Client: The target is the transposon Tn10 TetD protein from Clostridium, possibly just one domain: MKWLKQLSQVIDYIENNLDGVISYDEAAKIACCSTYYFQRIFSYVTGITLSEYIRRRRMTKAAFELETTNKKVMDIGLKYGYKSPTAFNRAFQSVHGVSPIAARAQGTTLNTYPPISFSISVIGGENMRYRIETKETIRIVGVRTALQEDMEWLTV

My starting binder is a nanobody: QLQLVESGGGLVQAGGSMRLSCAASGTISNLITGWHRQAPGKQRELVAKIYGDNTLYDDSVKGRFTISRDNTKNTVYLQMNSLKVEDTAVYYCAARDFYLNQPYYWGQGTQVTVSS

Predicted structure:
Amino acid sequence: MKWLKQLSQVIDYIENNLDGVISYDEAAKIACCSTYYFQRIFSYVTGITLSEYIRRRRMTKAAFELETTNKKVMDIGLKYGYKSPTAFNRAFQSVHGVSPIAARAQGTTLNTYPPISFSISVIGGENMRYRIETKETIRIVGVRTALQEDMEWLTV
Amino acid sequence: QLQLVESGGGLVQAGGSMRLSCAASGTISNLITGWHRQAPGKQRELVAKIYGDNTLYDDSVKGRFTISRDNTKNTVYLQMNSLKVEDTAVYYCAARDFYLNQPYYWGQGTQVTVSS
């Protein structure tokens, strides 16, 4: 399944650049398709837009830094690409339901979104079906790789 | 169910040093881990947290205490230098999963007594 490997590589690219610049054109190059087509595939497979995935991940990383460091709220917002306290506050509240200052004081009860991972589950015998699993809610799910890639996977 | 066991506590003179260890029964690399303390008649309070390269210290211990961990040994450490009588407390190891929003896992605690 070459496209699944490429999609996982795009997730790795996004995850490694959450605190920097994320180019949709670069993501599409990794997936070997046009930027427009990649965004459609991403939304179809994951159920959310690429931009919403990035926003949720950035706000989750921000919440993590609020809990685990003494960094100033605005410095964390700047790190994840927010130029004003107001813009950061709105995005953070949209994702987590509380302000960054409130989240730091409490440190609990946030809408955390772990990285998406893709796995293929083999179901049945020779005429196997598969399902792409995405885990973006409360639990962290490790990457499961029980793949025979490309043509070999299909002949099993 | 993650279990946490503290060790290394005891009696030390003011100005001295002590290192606490917390052994976990399972993988801690994906957990926020740290130390809290409770002095007699006081509420339990945060001392330090660690996850990866991120550390957070209470103001009362900054510059004197250093938290670290070894993920291959599933062990969290607290190096305590320049100890003061005010540092006398039961020290508890704590861990939690940020993504699961679970309550902390707690150890049973180890007594640290700083004499003047």

Where does it sit?

Consultant: Against a helical stretch of the target, R57 to T68, and loop residues including T69, N70, L110 and T112 to P114. All structures and binding effects here are computed, not measured. Numbering is sequential along each chain, not an antibody scheme.

The binder's I32, in CDR1, rests on target F64, E67 and T68. In CDR2, Y51 meets target F64, while N54 and L56 cover target T68 to N70. In CDR3, F98 and Y99 lie between the target's helix and its T112 loop. Binder K49 and R96 form salt bridges with target E67.

Client: What does T33I/Y104W do to the binder?

Consultant: The variant is predicted to bind more weakly than the start, which remains the current lead. Beforehand, T33 has no stable target contact and Y104 only grazes target E67. The variant cannot be placed reliably, so contacts offer no explanation.

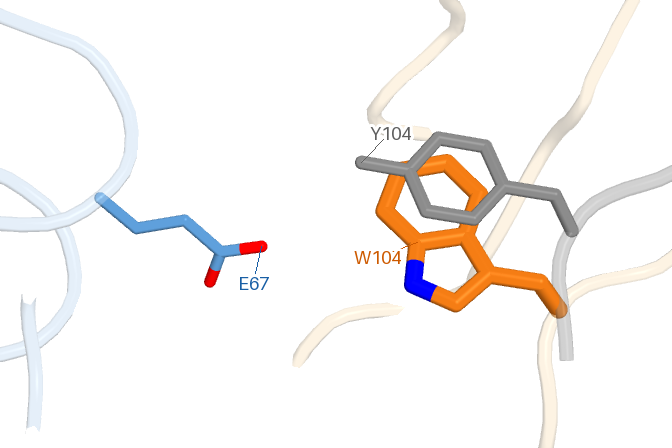
Y104W near target E67, with the old side chain gray, the new one orange and target residues blue. Throughout, dashed lines are the polar contacts of just the one model drawn; some don't hold up in repeat predictions, and the text doesn't count them.

Client: And Y51W/R96P?

Consultant: Binding is predicted to be much weaker, with no dependable pose. Proline cannot reproduce R96's salt bridge to target E67 and restricts the backbone, while tryptophan adds bulk where Y51 meets target F64. Either could be responsible.

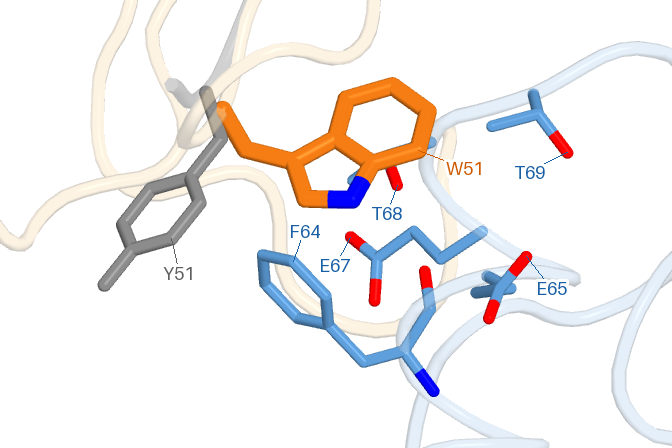
Y51W laid onto the earlier pose, beside target F64, E67 and T68.

Client: What about T33I/Y51G?

Consultant: This variant is predicted to bind much more tightly and becomes the current lead. Position 33 still makes no lasting contact, and G51 only brushes target F64 and T68. Binder Y104 gains a hydrogen bond to target E67 and contact with target Q106, while K49 loses its salt bridge. Removing the ring may let the binder settle better, but neither edit is isolated.

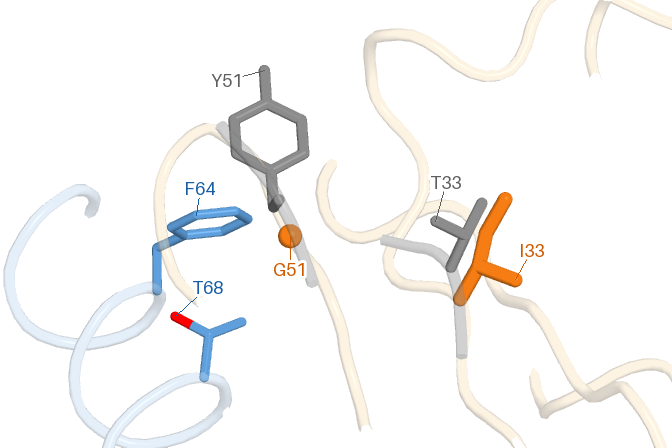
Y51G and T33I with target F64 and T68.

Client: How does K49E/L56F compare with that?

Consultant: It is predicted to bind far more weakly, and its placement is uncertain. In the current lead, K49 hydrogen-bonds to target E67's backbone and L56 lies across target T68, T69 and N70. Glutamate may be repelled by E67, and phenylalanine may fit that turn poorly.

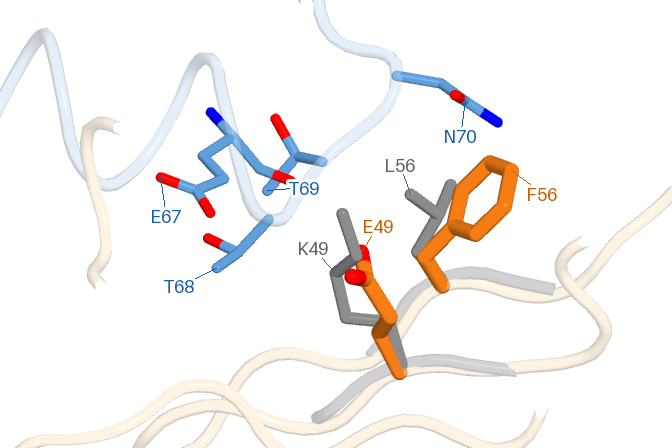
L56F and K49E laid onto the earlier pose, with target E67 to N70.

Client: What happens with Y99I/N101F?

Consultant: Weaker binding is predicted. I99 keeps the backbone hydrogen bond to target T112 but gives up tyrosine's packing against target T60, Y113 and P114. F101 loses asparagine's hydrogen bond to target L110's backbone. New contacts elsewhere, including binder K49's restored salt bridge, apparently do not compensate.

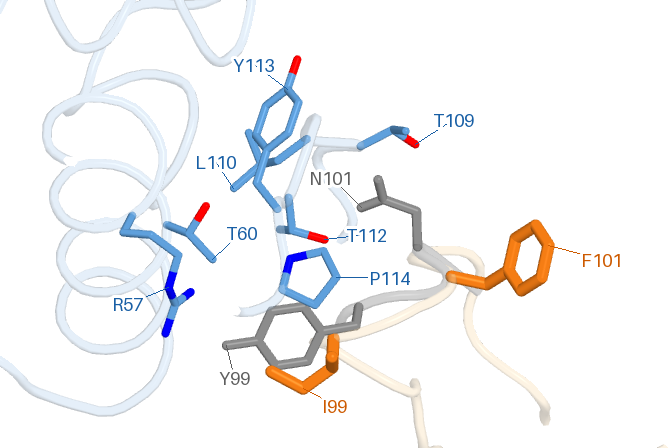
Y99I and N101F among target T60, L110, T112, Y113 and P114.

Client: And with F98V/N101Q?

Consultant: The pair is predicted to bind much more weakly. F98 nestles among target T60, A63, F64 and T112, whereas valine reaches only F64. Q101 touches target T109 and L110 without the former hydrogen bond, and the binder shifts. An underfilled hollow plausibly contributes.

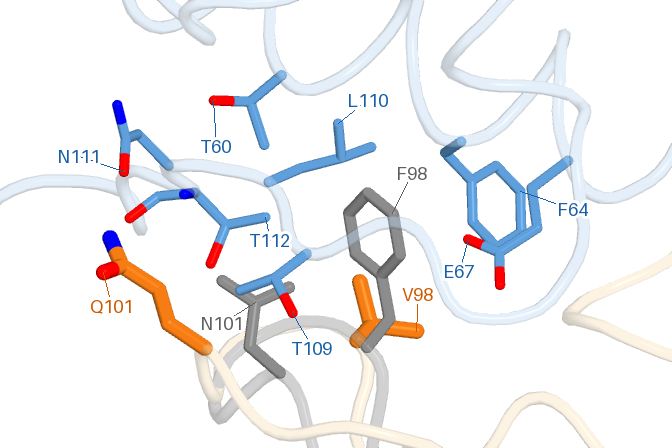
F98V and N101Q with target T60, F64, T109, L110 and T112.

Client: How does N54S/F98G fare?

Consultant: Predicted binding is far weaker, and no reliable arrangement emerges. Glycine removes F98's ring altogether, and serine shortens a side chain that hydrogen-bonds to target T68 and touches T69. Both CDR2 and CDR3 may lose their hold.

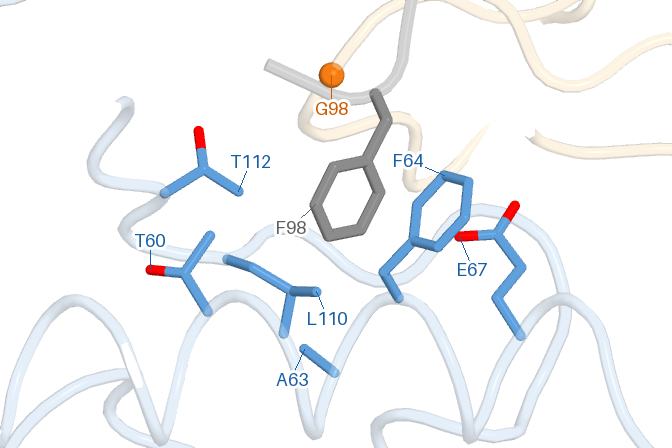
F98G laid onto the earlier pose, amid target T60, A63, F64 and T112.

Client: What of Y57I/Y104R?

Consultant: It too is predicted to bind much more weakly, without a trustworthy pose. Binder Y57 only skims target N70, whereas Y104 engages target E67 and Q106. That makes arginine the likelier cause, although its charge might seem to suit E67.

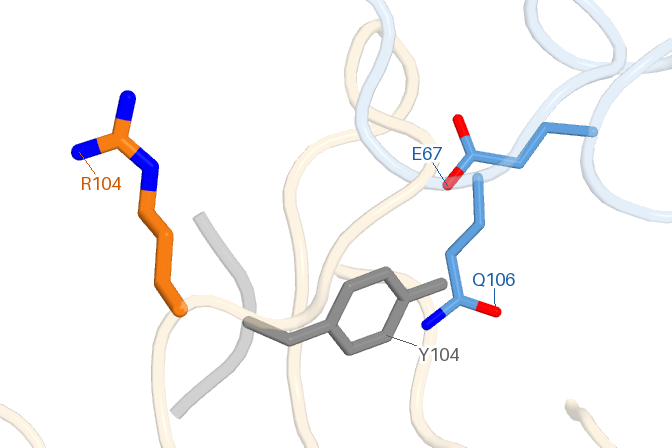
Y104R laid onto the earlier pose, near target E67 and Q106.

Client: And L56F/F98Y?

Consultant: Much weaker binding is predicted. F56 keeps target N70 but loses T68 and T69. Y98 retains the ring's packing and adds hydrogen bonds, including to the backbone of target T60 and F64, yet binder N101 loses its bond to target L110. Extra hydrogen bonds may not repay the cost of burying a hydroxyl.

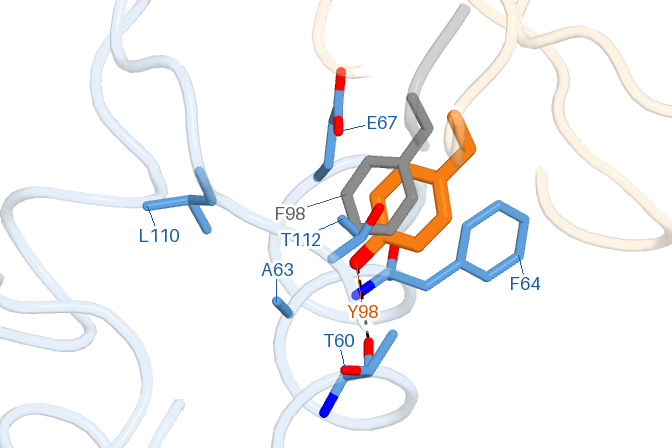
F98Y with target T60, A63, F64 and T112.

Client: What about R96K/F98Y?

Consultant: This variant is predicted to bind more weakly. K96 preserves the salt bridge to target E67. Y98 again bonds to the helix backbone, now losing target A63, and binder Y104 leaves target Q106. Both Y98 variants fall behind, suggesting a preference for a nonpolar ring, though each carries another edit.

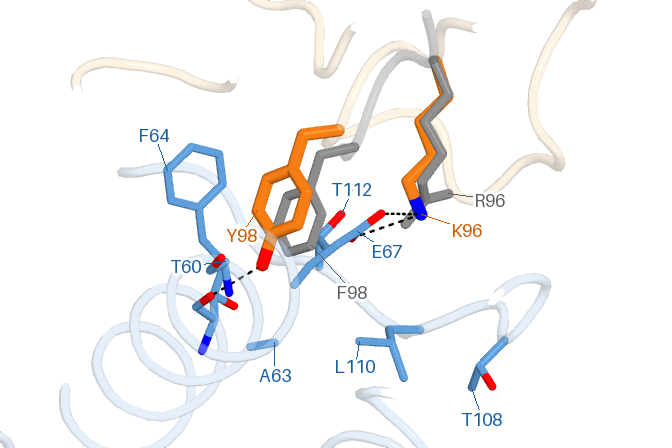
F98Y and R96K with target T60, A63, F64 and E67.

Client: What does I33V/Y57I do?

Consultant: Predicted binding is essentially unchanged, so the current lead stays. Neither residue at 33 holds the target, and I57 gives up only a glancing touch on target N70. This tolerance points toward arginine as the problem in Y57I/Y104R.

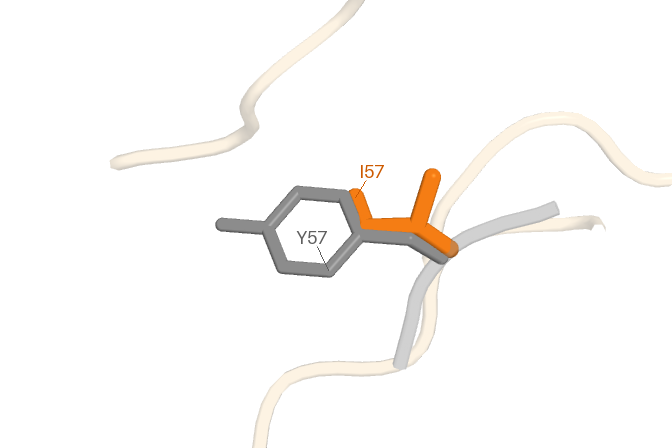
Y57I, with no target residue close enough to draw.

Client: And G51S/L100F?

Consultant: The variant is predicted to bind far more weakly. Serine presses on target F64 and T68, which glycine hardly reaches, and F100 grazes target T112 where leucine has no stable contact. Added contact brings no benefit here, perhaps because position 51 has little room.

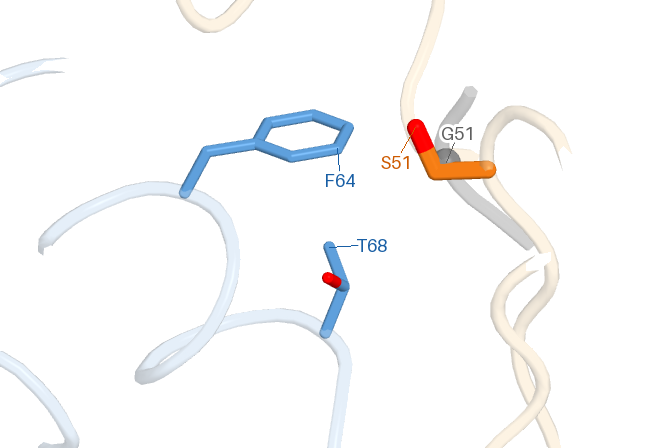
G51S beside target F64 and T68.

Client: How about L56I/Y104R?

Consultant: The prediction is weaker binding. I56 holds target T68 and T69 but loses N70. R104 loses tyrosine's contacts with target E67 and Q106 and forms no salt bridge, so a nearby opposite charge does not guarantee pairing.

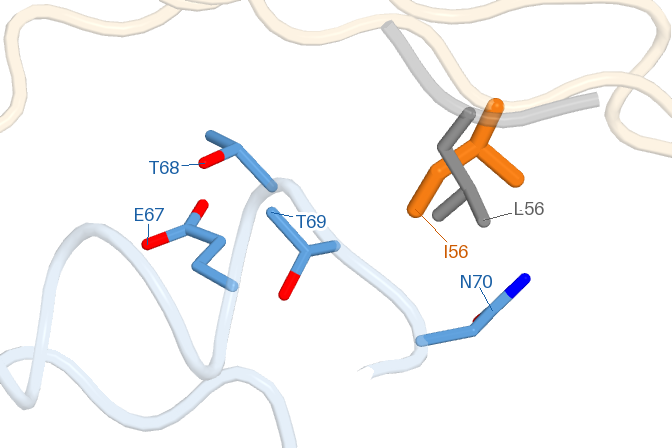
L56I with target E67, T68, T69 and N70.

Client: What happens with G51Y/Y104P?

Consultant: It is predicted to bind much more weakly. Y51 returns to target F64, P104 makes no lasting contact, and the binder moves. Its K49 regains the salt bridge, but L56 loses target T68 and N101 its bond to target L110. Crowding at 51 fits, though proline could also distort CDR3.

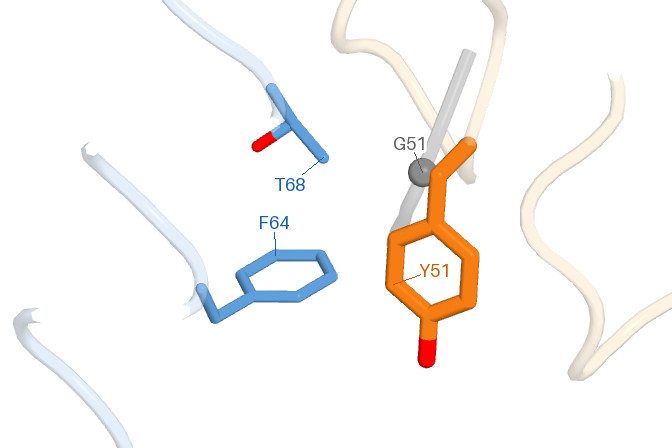
G51Y beside target F64 and T68.

Client: And with Q102T/Y104W?

Consultant: This one is predicted to bind more tightly and becomes the current lead. Position 102 has no steady contact before or after, and W104 merely grazes target E67, without tyrosine's hydrogen bond or its contact with target Q106. The contacts do not explain the gain. Y104W also appears in the unsuccessful T33I/Y104W, so its context or Q102T may matter.

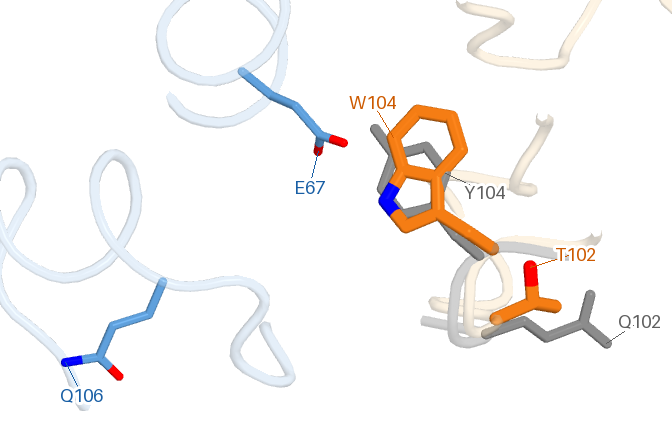
Y104W and Q102T with target E67 and Q106.

Client: How does I33T/G51L compare with that?

Consultant: Binding is predicted to be far weaker, with no reliable placement. Position 33 makes no steady contact in the current lead, so suspicion falls on leucine, which needs space beside target F64 and T68 that glycine does not.

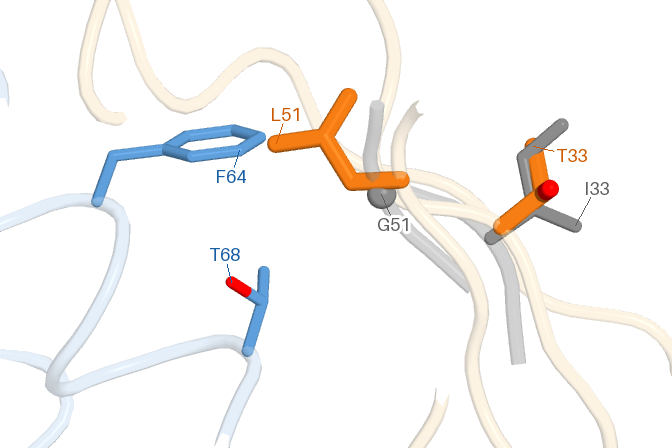
G51L and I33T laid onto the earlier pose, with target F64 and T68.

Client: What about N54S/Y99W?

Consultant: The variant is predicted to bind much more weakly. S54 still touches target T68 but loses the hydrogen bond and T69. W99 keeps target T60 and the backbone bond to T112, but loses target Y113, P114 and the hydrogen bond to target R57. A larger ring seems a poor substitute for tyrosine.

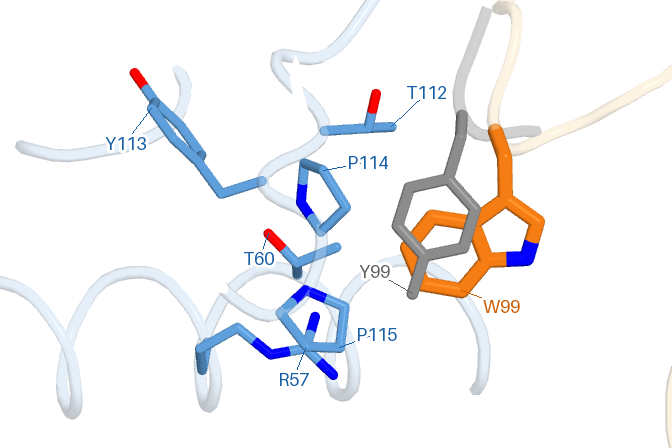
Y99W with target R57, T60, T112, Y113 and P114.

Client: And G51S/N54L?

Consultant: Far weaker binding is predicted. S51 leans on target T68, while L54, lacking asparagine's amide, loses the hydrogen bond there and only skims the surface. Binder L56 also leaves T68, and Y99 loses its bond to target R57, suggesting a disturbance that spreads beyond CDR2.

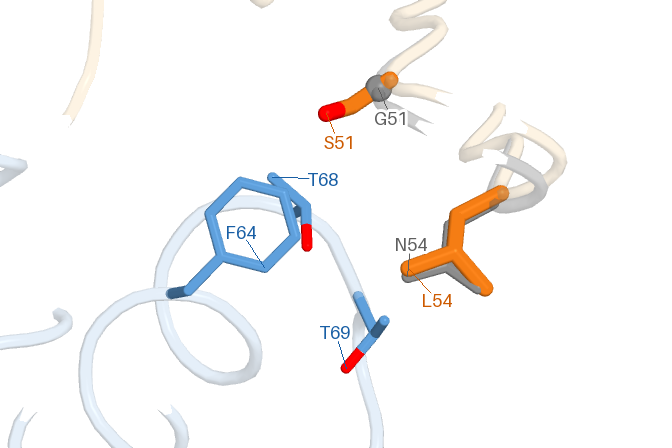
N54L and G51S with target F64, T68 and T69, the old binder laid onto the new pose.

Client: Which design is best overall?

Consultant: The one carrying T33I/Y51G/Q102T/Y104W. It has a confidently modelled interface and is predicted to bind much more tightly than the start: QLQLVESGGGLVQAGGSMRLSCAASGTISNLIIGWHRQAPGKQRELVAKIGGDNTLYDDSVKGRFTISRDNTKNTVYLQMNSLKVEDTAVYYCAARDFYLNTPWYWGQGTQVTVSS

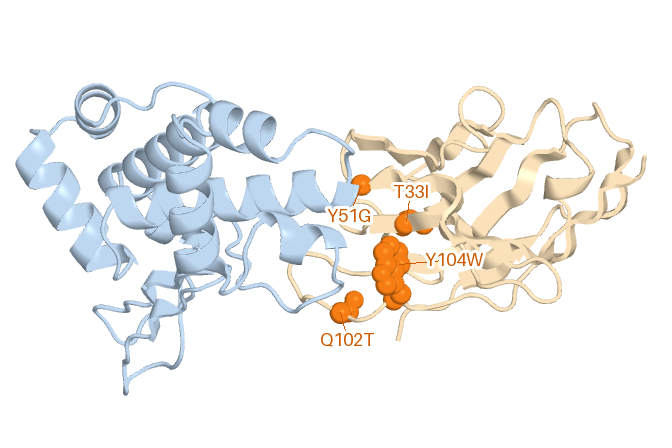
The final complex, target pale blue and binder pale orange, with side chains that differ from the start as orange spheres.

Client: So what does this target want from a binder?

Consultant: Because the edits come in pairs, single-position preferences are inferences. In CDR3, the predictions favor phenylalanine at 98, filling the hollow by target T60, A63, F64 and T112; tyrosine at 99, reaching target R57, Y113 and P114; and arginine at 96, paired with target E67. In CDR2, they favor asparagine at 54, hydrogen-bonding to target T68, leucine at 56 beside it, lysine at 49 by target E67, and glycine at 51 to leave room. Binder I32 supplies nonpolar packing, though no edit tests it.

Binder positions 33 and 57 appear more tolerant, and the best designs keep N101 and an aromatic residue at 104. The predictions argue against bulk at 51, negative charge at 49, shrinking 98 or adding a hydroxyl there, arginine at 104, and proline at 96 or 104.